Researcher: The target is a DOMON-like domain-containing protein from Sphingomonas, possibly just one domain: MIVSLVPHPDHPPRAIRAVEVALGRSVGDALLLSYRVAPAASLLLPDHGGVRMDGLWRSTCFELFVKEFRAAAYREFNFAPTGAWAAYGFDDWRTGMTPLEIEAPHLVDCRLDDRAGDYRQRYELDVVLAAHSLPARPGSASVTAVIEENDGTKSYWALRHPPGKPDFHHPDCFAIELPAPDAP

The starting binder is an antibody Fv, numbered sequentially along each chain: VH: EVQLVESGAEVKKPGASVKVSCKASGYTFTDYDMHWVRQAPGQRLEWMGWIYPGTDFEKYSQKFQDRVTITRDTSASTAYMELSSLRSEDTAIYYCARDKNGAGVVYKVTRVSPPEYWGQGTLVTVSS VL: QSALTQPASVSGSPGQSITISCTGTSSDIGAIAYISWFQQHPGKAPKLMLYDVSKRPSGVSSRFSGSKSGNTASLTISGLQAEDEADYYCSSILKFSKHVFGGGTKLTVL

A model of the two together, with the target as the first chain:
Amino acid sequence: MIVSLVPHPDHPPRAIRAVEVALGRSVGDALLLSYRVAPAASLLLPDHGGVRMDGLWRSTCFELFVKEFRAAAYREFNFAPTGAWAAYGFDDWRTGMTPLEIEAPHLVDCRLDDRAGDYRQRYELDVVLAAHSLPARPGSASVTAVIEENDGTKSYWALRHPPGKPDFHHPDCFAIELPAPDAP
Amino acid sequence: EVQLVESGAEVKKPGASVKVSCKASGYTFTDYDMHWVRQAPGQRLEWMGWIYPGTDFEKYSQKFQDRVTITRDTSASTAYMELSSLRSEDTAIYYCARDKNGAGVVYKVTRVSPPEYWGQGTLVTVSS
Amino acid sequence: QSALTQPASVSGSPGQSITISCTGTSSDIGAIAYISWFQQHPGKAPKLMLYDVSKRPSGVSSRFSGSKSGNTASLTISGLQAEDEADYYCSSILKFSKHVFGGGTKLTVL
Repeated sequence: MIVSLVPHPDHPPRAIRAVEVALGRSVGDALLLSYRVAPAASLLLPDHGGVRMDGLWRSTCFELFVKEFRAAAYREFNFAPTGAWAAYGFDDWRTGMTPLEIEAPHLVDCRLDDRAGDYRQRYELDVVLAAHSLPARPGSASVTAVIEENDGTKSYWALRHPPGKPDFHHPDCFAIELPAPDAP
Repeated sequence: EVQLVESGAEVKKPGASVKVSCKASGYTFTDYDMHWVRQAPGQRLEWMGWIYPGTDFEKYSQKFQDRVTITRDTSASTAYMELSSLRSEDTAIYYCARDKNGAGVVYKVTRVSPPEYWGQGTLVTVSS
Repeated sequence: QSALTQPASVSGSPGQSITISCTGTSSDIGAIAYISWFQQHPGKAPKLMLYDVSKRPSGVSSRFSGSKSGNTASLTISGLQAEDEADYYCSSILKFSKHVFGGGTKLTVL
């Protein structure tokens, strides 16, 4: 499944034109994600190292939200340039946040050269998230991005933006059906 | 009813490029990934990459990523594979193949799936 | 690259059952949950026989079955027939939605 994200209307991007996400299930029912930004010449890529850390959303950060159907509780995953990551559980909308005890996801990022020149360069972050890091029952998901550009412009990208300020945690944002892990 | 018709056989010199076409019919072209797979004489199948024609999103094999470009023309329901800097070891049959599952028709995460419907293959011969 | 290992050849007599193995040999393969099997006759495009280890596409005979144990997937052909003589490839999906084929197994009938 490939989806195109839209920027929040109150926070337009400067030079970034597209944020796309490919999603699928693979071997061992892992969730496979590819976030792609184009053109990426102005994209700010913080160097956090490949560590688990908080506060990744303060700059360029790619996110996954997952919950079971009919549940108030949900999980948030943050994936950032250079392989930094975080994972949180929430009891309800922005409440009861706790760090999740999970296996570290596999992250690989790169700039994809474009024959049209540097401003047409693309950035890609690939993620493998183990099945046990996901809810065991059928649910819904959201994919989002915080994009910072080299002049300090920030934009907020999602499938849906409820009225008001950017809020990726909003219940209406969970627009993707996420089937349970399958037992072949 | 699903049909994939590839362009005719080609003969190329080392250092040239080749562009193979794959015209799709019998389904919505923009809804399914298109794979490219090659087979040198007497050798194994080698996956080269796929493209999602709906958004022009693509993935490449690490082996080919520096020389292969996969594109599409949605108005012609046609996918293309271009391989540059040809060598004699690039002599092979090149197949296009449509993925089993639709990739972007619904907002639902599906399993990544194998190629199911195959073109007839295009022989590319690289010789001096 | 030996991400998937198959025997070079197997043989059987008409009416017998044979099994072709496919073993994951790389951490990138991890689990054999998404093994597919392709049949290829000489001069023809591959045909998908099994996907998701054991599921058959429409029109594929129930004589073809699949299983897995640990890092090894198996294709079993029961009631072997002359037309089953072909090359058989296993395939899997690697990290980041990339694909790989095994080296292929030549099945000889008789």

Where does it sit?

Modeller: Against the target's strands. VH CDR-H2 covers target Ile2 and a charged patch around Arg36 and Glu124, CDR-H3 pairs its backbone with target Arg25 and Glu177, and VL lies near target Val27 and Val128. Every structure and binding verdict here comes from computation, not experiment.

Researcher: What does VL Phe96 to His do, in CDR-L3?

Modeller: It is predicted to bind far more weakly. Phe packs against target Val108, Asp126, Val127 and Val128, while His yields no reliable pose. This largely greasy patch probably disfavors a smaller, polar ring.

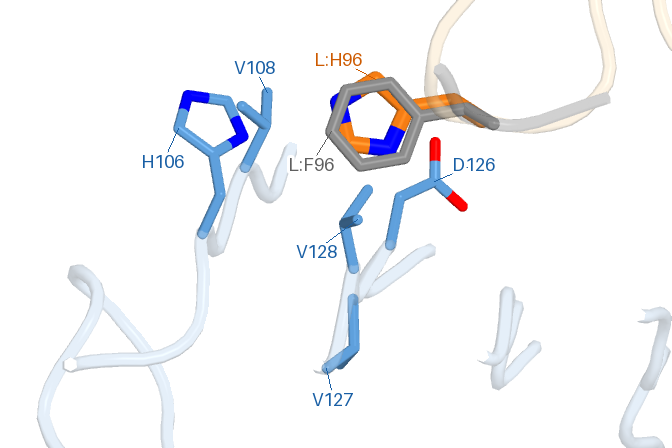
VL Phe96 to His near target Val108, Asp126 and Val128, with the old side chain gray, the new orange and target residues blue. Only one of the repeated predictions is pictured each time, with dashes for its possible hydrogen bonds; the text follows the consensus of the predictions, so the two can differ.

Researcher: And VL Phe96 to Tyr?

Modeller: That is expected to hurt badly. The ring keeps its other partners but loses target Val127, the pose shifts, and VH Glu58 loses its backbone hydrogen bond to target Arg36. Even an added hydroxyl seems hard to accommodate.

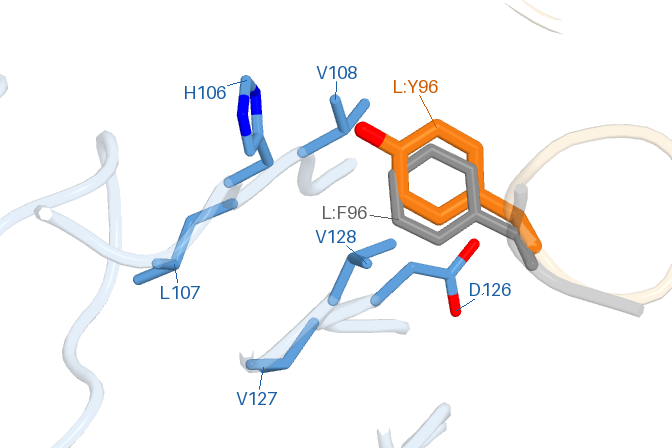
VL Phe96 to Tyr beside target Val108, Asp126, Val127 and Val128.

Researcher: What about VH Val109 to His, in CDR-H3?

Modeller: The swap is predicted to diminish binding sharply. Val nestles against target Leu23, Gly24 and Leu178, its backbone bonded to Glu177. The mutant has no dependable pose, perhaps because His is too bulky and polar for that niche.

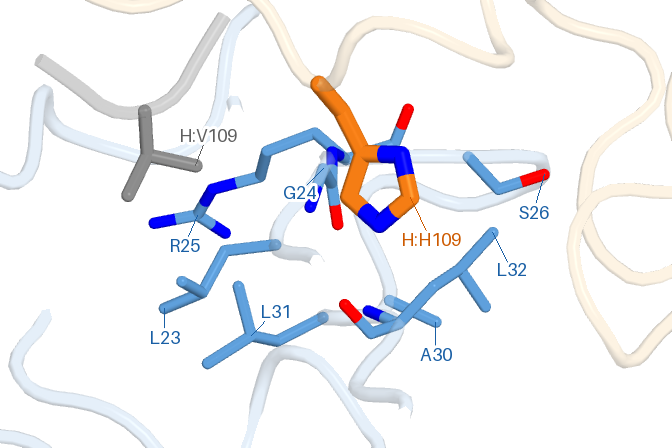
VH Val109 to His, overlaid on the earlier pose, near target Leu23, Gly24 and Arg25.

Researcher: How does VH Lys59 to Asn fare, in CDR-H2?

Modeller: It is predicted to bind much more weakly. Lys hydrogen-bonds to target Ser34 and forms salt bridges with Glu124 and Asp126. Short, neutral Asn cannot supply that charge pairing, which may be why no convincing pose emerges.

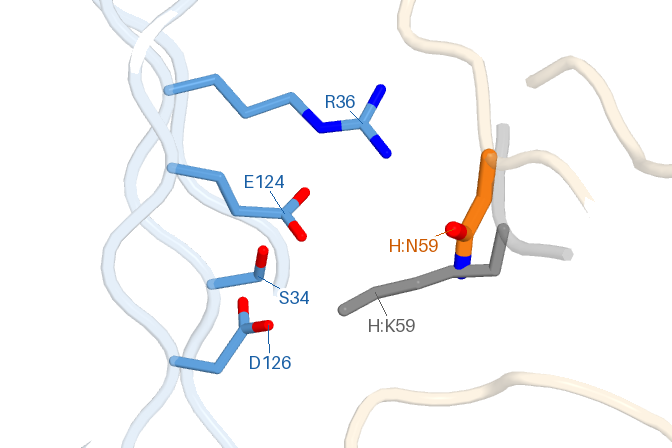
VH Lys59 to Asn near target Ser34, Glu124 and Asp126.

Researcher: And VH Thr110 to Tyr, in CDR-H3?

Modeller: This mutant is predicted to bind far more tightly and becomes the current lead. Either residue contacts the target only through a backbone bond to Arg25, so local contacts don't explain the gain. Elsewhere, VH Trp50 gains target Ile2 as VH Thr55 loses it, and VL Phe96 trades target Val108 and Asp126 for Ala22 and Leu23. Tyr may act indirectly, reseating the binder.

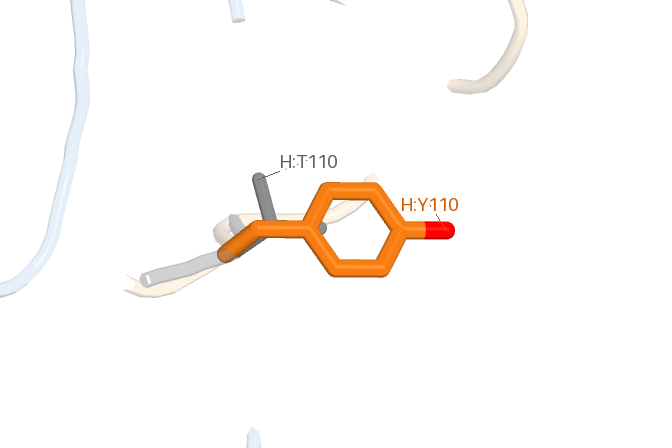
VH Thr110 to Tyr, with no target residue close enough to draw.

Researcher: With Tyr110 kept, what does VL Gly30 to Asp do, in CDR-L1?

Modeller: It is expected to hurt greatly. Gly only grazes target Val27, yet Asp leaves no trustworthy pose. So faint a contact explains little, though the loop may need glycine's flexibility or small size.

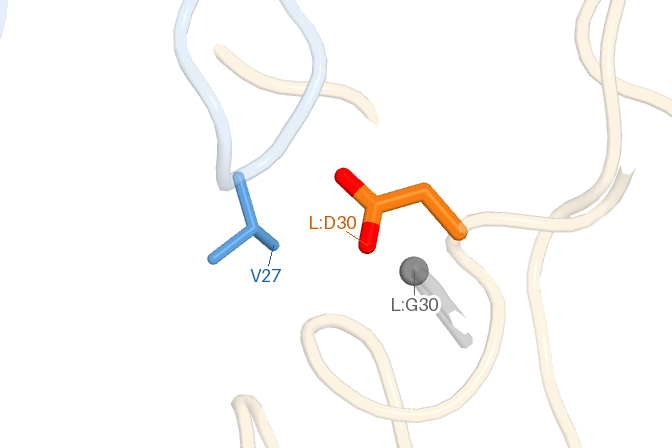
VL Gly30 to Asp beside target Val27.

Researcher: What about VH Val112 to Asn, in CDR-H3?

Modeller: The mutant is predicted to bind far more weakly than the current lead. Val rests on target Ser26 and pairs its backbone with Arg25, whereas Asn gives no credible pose. A polar amide may be poorly suited to packing here.

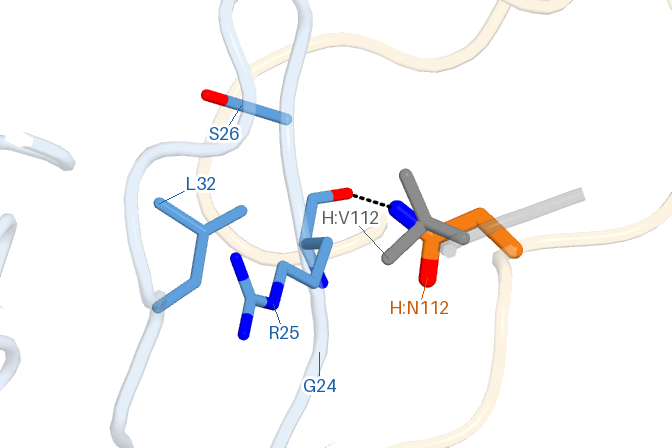
VH Val112 to Asn near target Arg25, Ser26 and Leu32.

Researcher: And VH Tyr107 to Asn, in the same loop?

Modeller: That is predicted to diminish binding severely. Tyr spreads across target Val3, Leu159, Ala175 and Ile176, with a backbone bond to Glu177. Asn cannot be placed reliably, presumably because it lacks a broad ring to cover this hydrophobic surface.

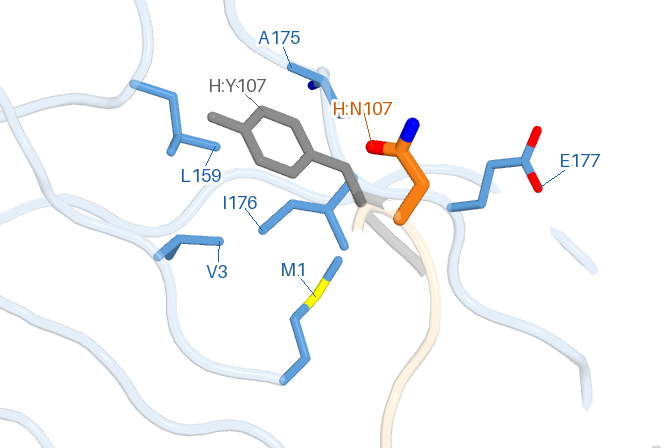
VH Tyr107 to Asn near target Val3, Leu159, Ala175 and Ile176.

Researcher: What happens with VH Phe57 to Ala, in CDR-H2?

Modeller: The swap is expected to hurt badly. Phe lies against target Ile2, Glu20, Ala22 and Arg36. A methyl group probably leaves that space unfilled, and no firm pose results.

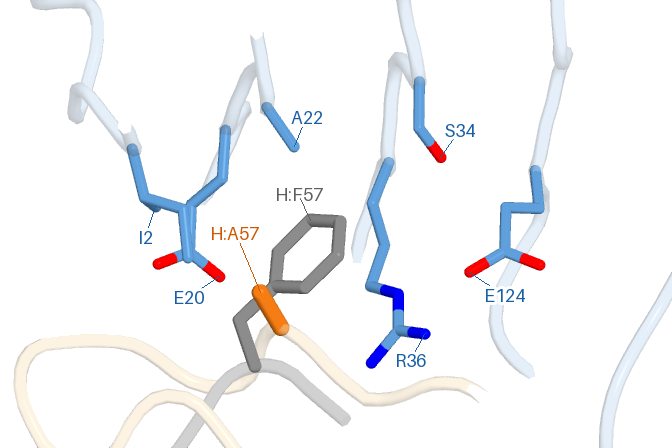
VH Phe57 to Ala, overlaid on the earlier pose, near target Ile2, Glu20, Ala22 and Arg36.

Researcher: And VH Phe57 to Ser?

Modeller: It too is predicted to bind far more weakly, again without a reliable pose. A hydroxyl apparently cannot replace the ring's packing, despite the charged target residues nearby.

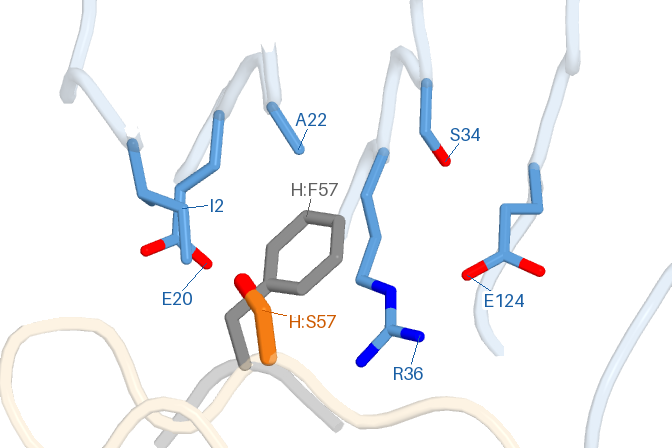
VH Phe57 to Ser, overlaid on the earlier pose, near target Ile2, Glu20, Ala22 and Arg36.

Researcher: How about VH Arg111 to Met, in CDR-H3?

Modeller: It is predicted to diminish binding plainly. Arg forms a salt bridge with target Asp29, while Met leans on Arg25 and Ser26 instead. That packing seems not to repay the lost charge pair.

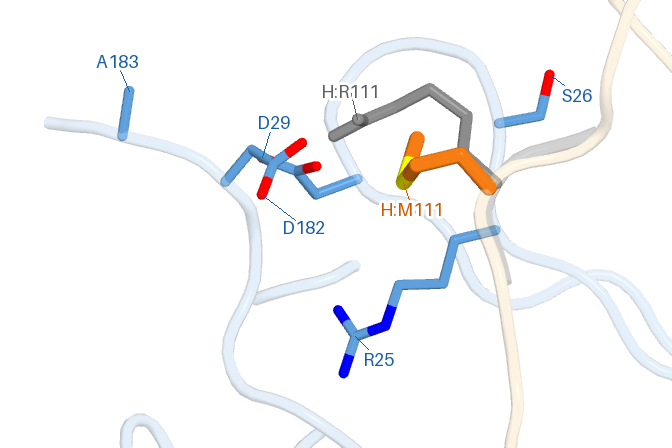
VH Arg111 to Met near target Arg25, Ser26 and Asp29.

Researcher: What does VH Lys59 to Asn do with Tyr110 present?

Modeller: Here as well it is expected to hurt greatly, leaving no dependable pose. Lys sits near the like-charged target Arg36, but its bonds to Ser34, Glu124 and Asp126 appear to outweigh any repulsion.

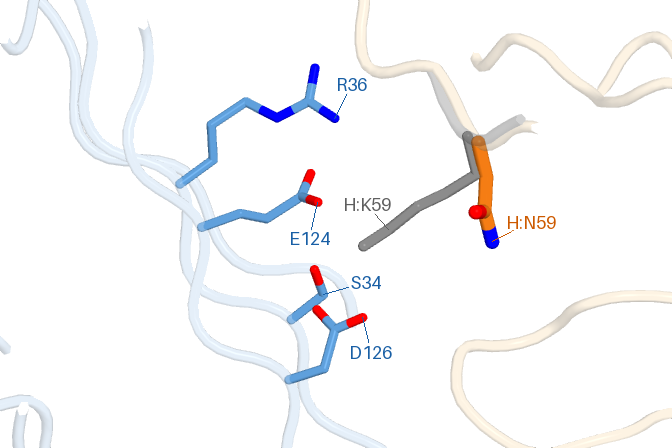
VH Lys59 to Asn, overlaid on the earlier pose, near target Ser34, Arg36, Glu124 and Asp126.

Researcher: And VH Val112 to Leu?

Modeller: This is predicted to boost binding clearly, and Leu112 joins Tyr110 in the current lead. The backbone bond to target Arg25 stays, while packing moves from Ser26 to Leu32. VH Gln65 and Val68 lose backbone bonds to target Arg115, and VL Tyr34 leaves target Val27. Leu probably gains by reaching a hydrophobic partner, which would also fit the result with polar Asn.

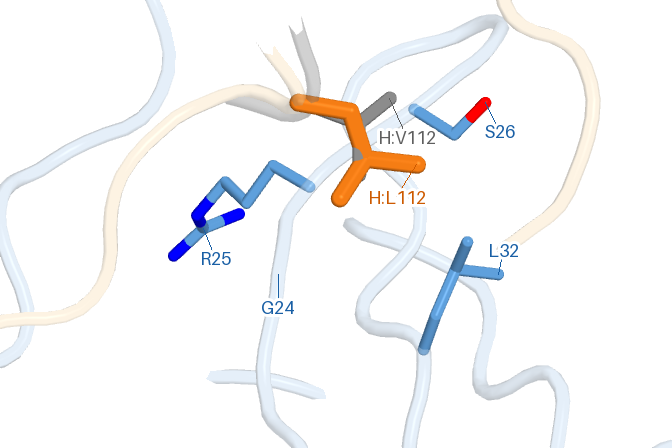
VH Val112 to Leu near target Arg25, Ser26 and Leu32.

Researcher: From there, what about VH Arg111 to Glu?

Modeller: The mutant is predicted to bind much more weakly. In the current lead, Arg bridges to target Asp29 and Asp182, whereas Glu puts negative charge beside Asp182. Other contacts shuffle, with VH Thr55 losing target Glu20. Repulsion plausibly explains why reversing the charge costs more than removing it did.

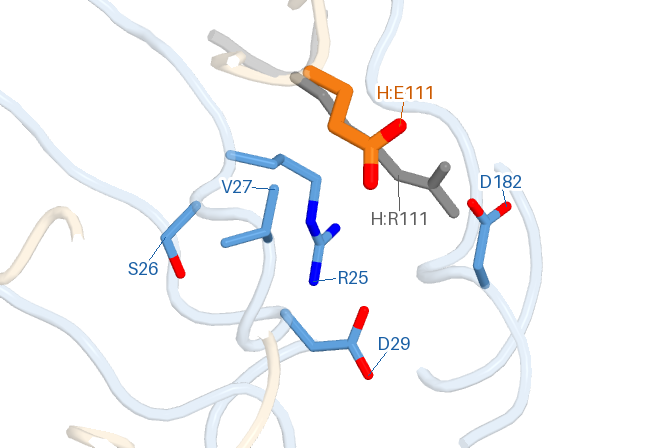
VH Arg111 to Glu near target Asp29 and Asp182.

Researcher: And VH Tyr52 to Asp, in CDR-H2?

Modeller: Predicted binding is essentially unchanged, so the current lead stays. Both residues touch target Ile2. VH Trp50 loses that contact, while VH Thr55 moves onto it from target Glu20. The ring looks dispensable, perhaps because neighbors share the coverage.

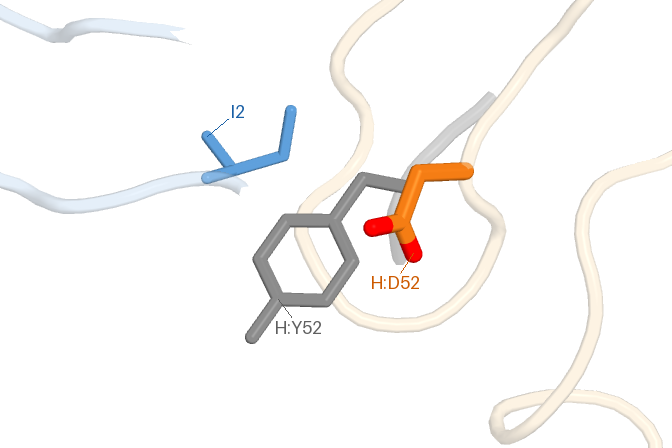
VH Tyr52 to Asp beside target Ile2.

Researcher: What about VH Phe57 to Leu?

Modeller: It is predicted to bind more weakly, a clear loss. Leu keeps target Ile2 and Arg36 but misses Glu20 and Ala22, and new backbone bonds elsewhere don't compensate. Its milder cost than Ala or Ser suggests that hydrophobic bulk partly replaces the ring.

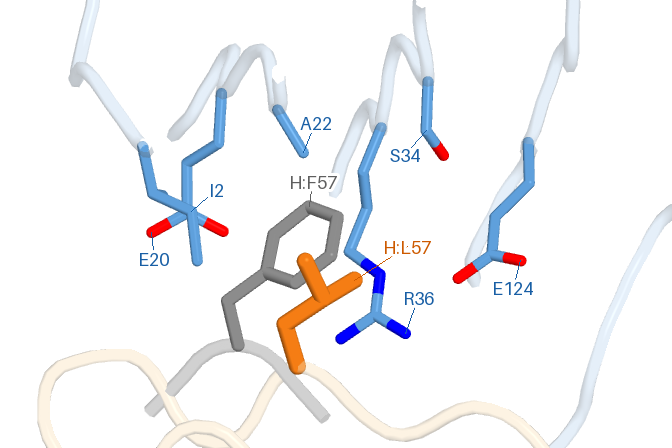
VH Phe57 to Leu near target Ile2, Glu20, Ala22 and Arg36.

Researcher: Which design is best overall?

Modeller: The one carrying VH Thr110 to Tyr and VH Val112 to Leu. It has a confidently modelled interface and is predicted to bind far more tightly than the start: VH: EVQLVESGAEVKKPGASVKVSCKASGYTFTDYDMHWVRQAPGQRLEWMGWIYPGTDFEKYSQKFQDRVTITRDTSASTAYMELSSLRSEDTAIYYCARDKNGAGVVYKVYRLSPPEYWGQGTLVTVSS VL: QSALTQPASVSGSPGQSITISCTGTSSDIGAIAYISWFQQHPGKAPKLMLYDVSKRPSGVSSRFSGSKSGNTASLTISGLQAEDEADYYCSSILKFSKHVFGGGTKLTVL

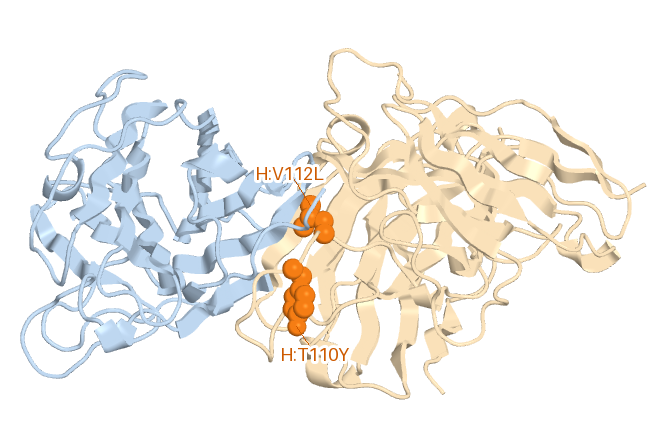
The final complex, target pale blue and binder pale orange, with changed side chains as orange spheres.

Researcher: So what does this target want from a binder?

Modeller: The predictions favor a CDR-H3 paired by its backbone with target Arg25 and Glu177, with nonpolar packing alongside: VH Tyr107 over target Val3 and Leu159, compact VH Val109 against target Leu23 and Leu178, and VH Leu112 reaching target Leu32. Tyr is preferred to Thr at VH 110, apparently indirectly.

They also favor Phe at VH 57 and VL 96, though the latter was varied only before its contacts shifted. Positive charges belong at VH Lys59, facing target Glu124 and Asp126, and VH Arg111, facing target Asp29 and Asp182. VH 52 tolerates Asp. Avoid small or polar replacements at the main packing positions, neutralizing or reversing those charges, and Asp in place of VL Gly30.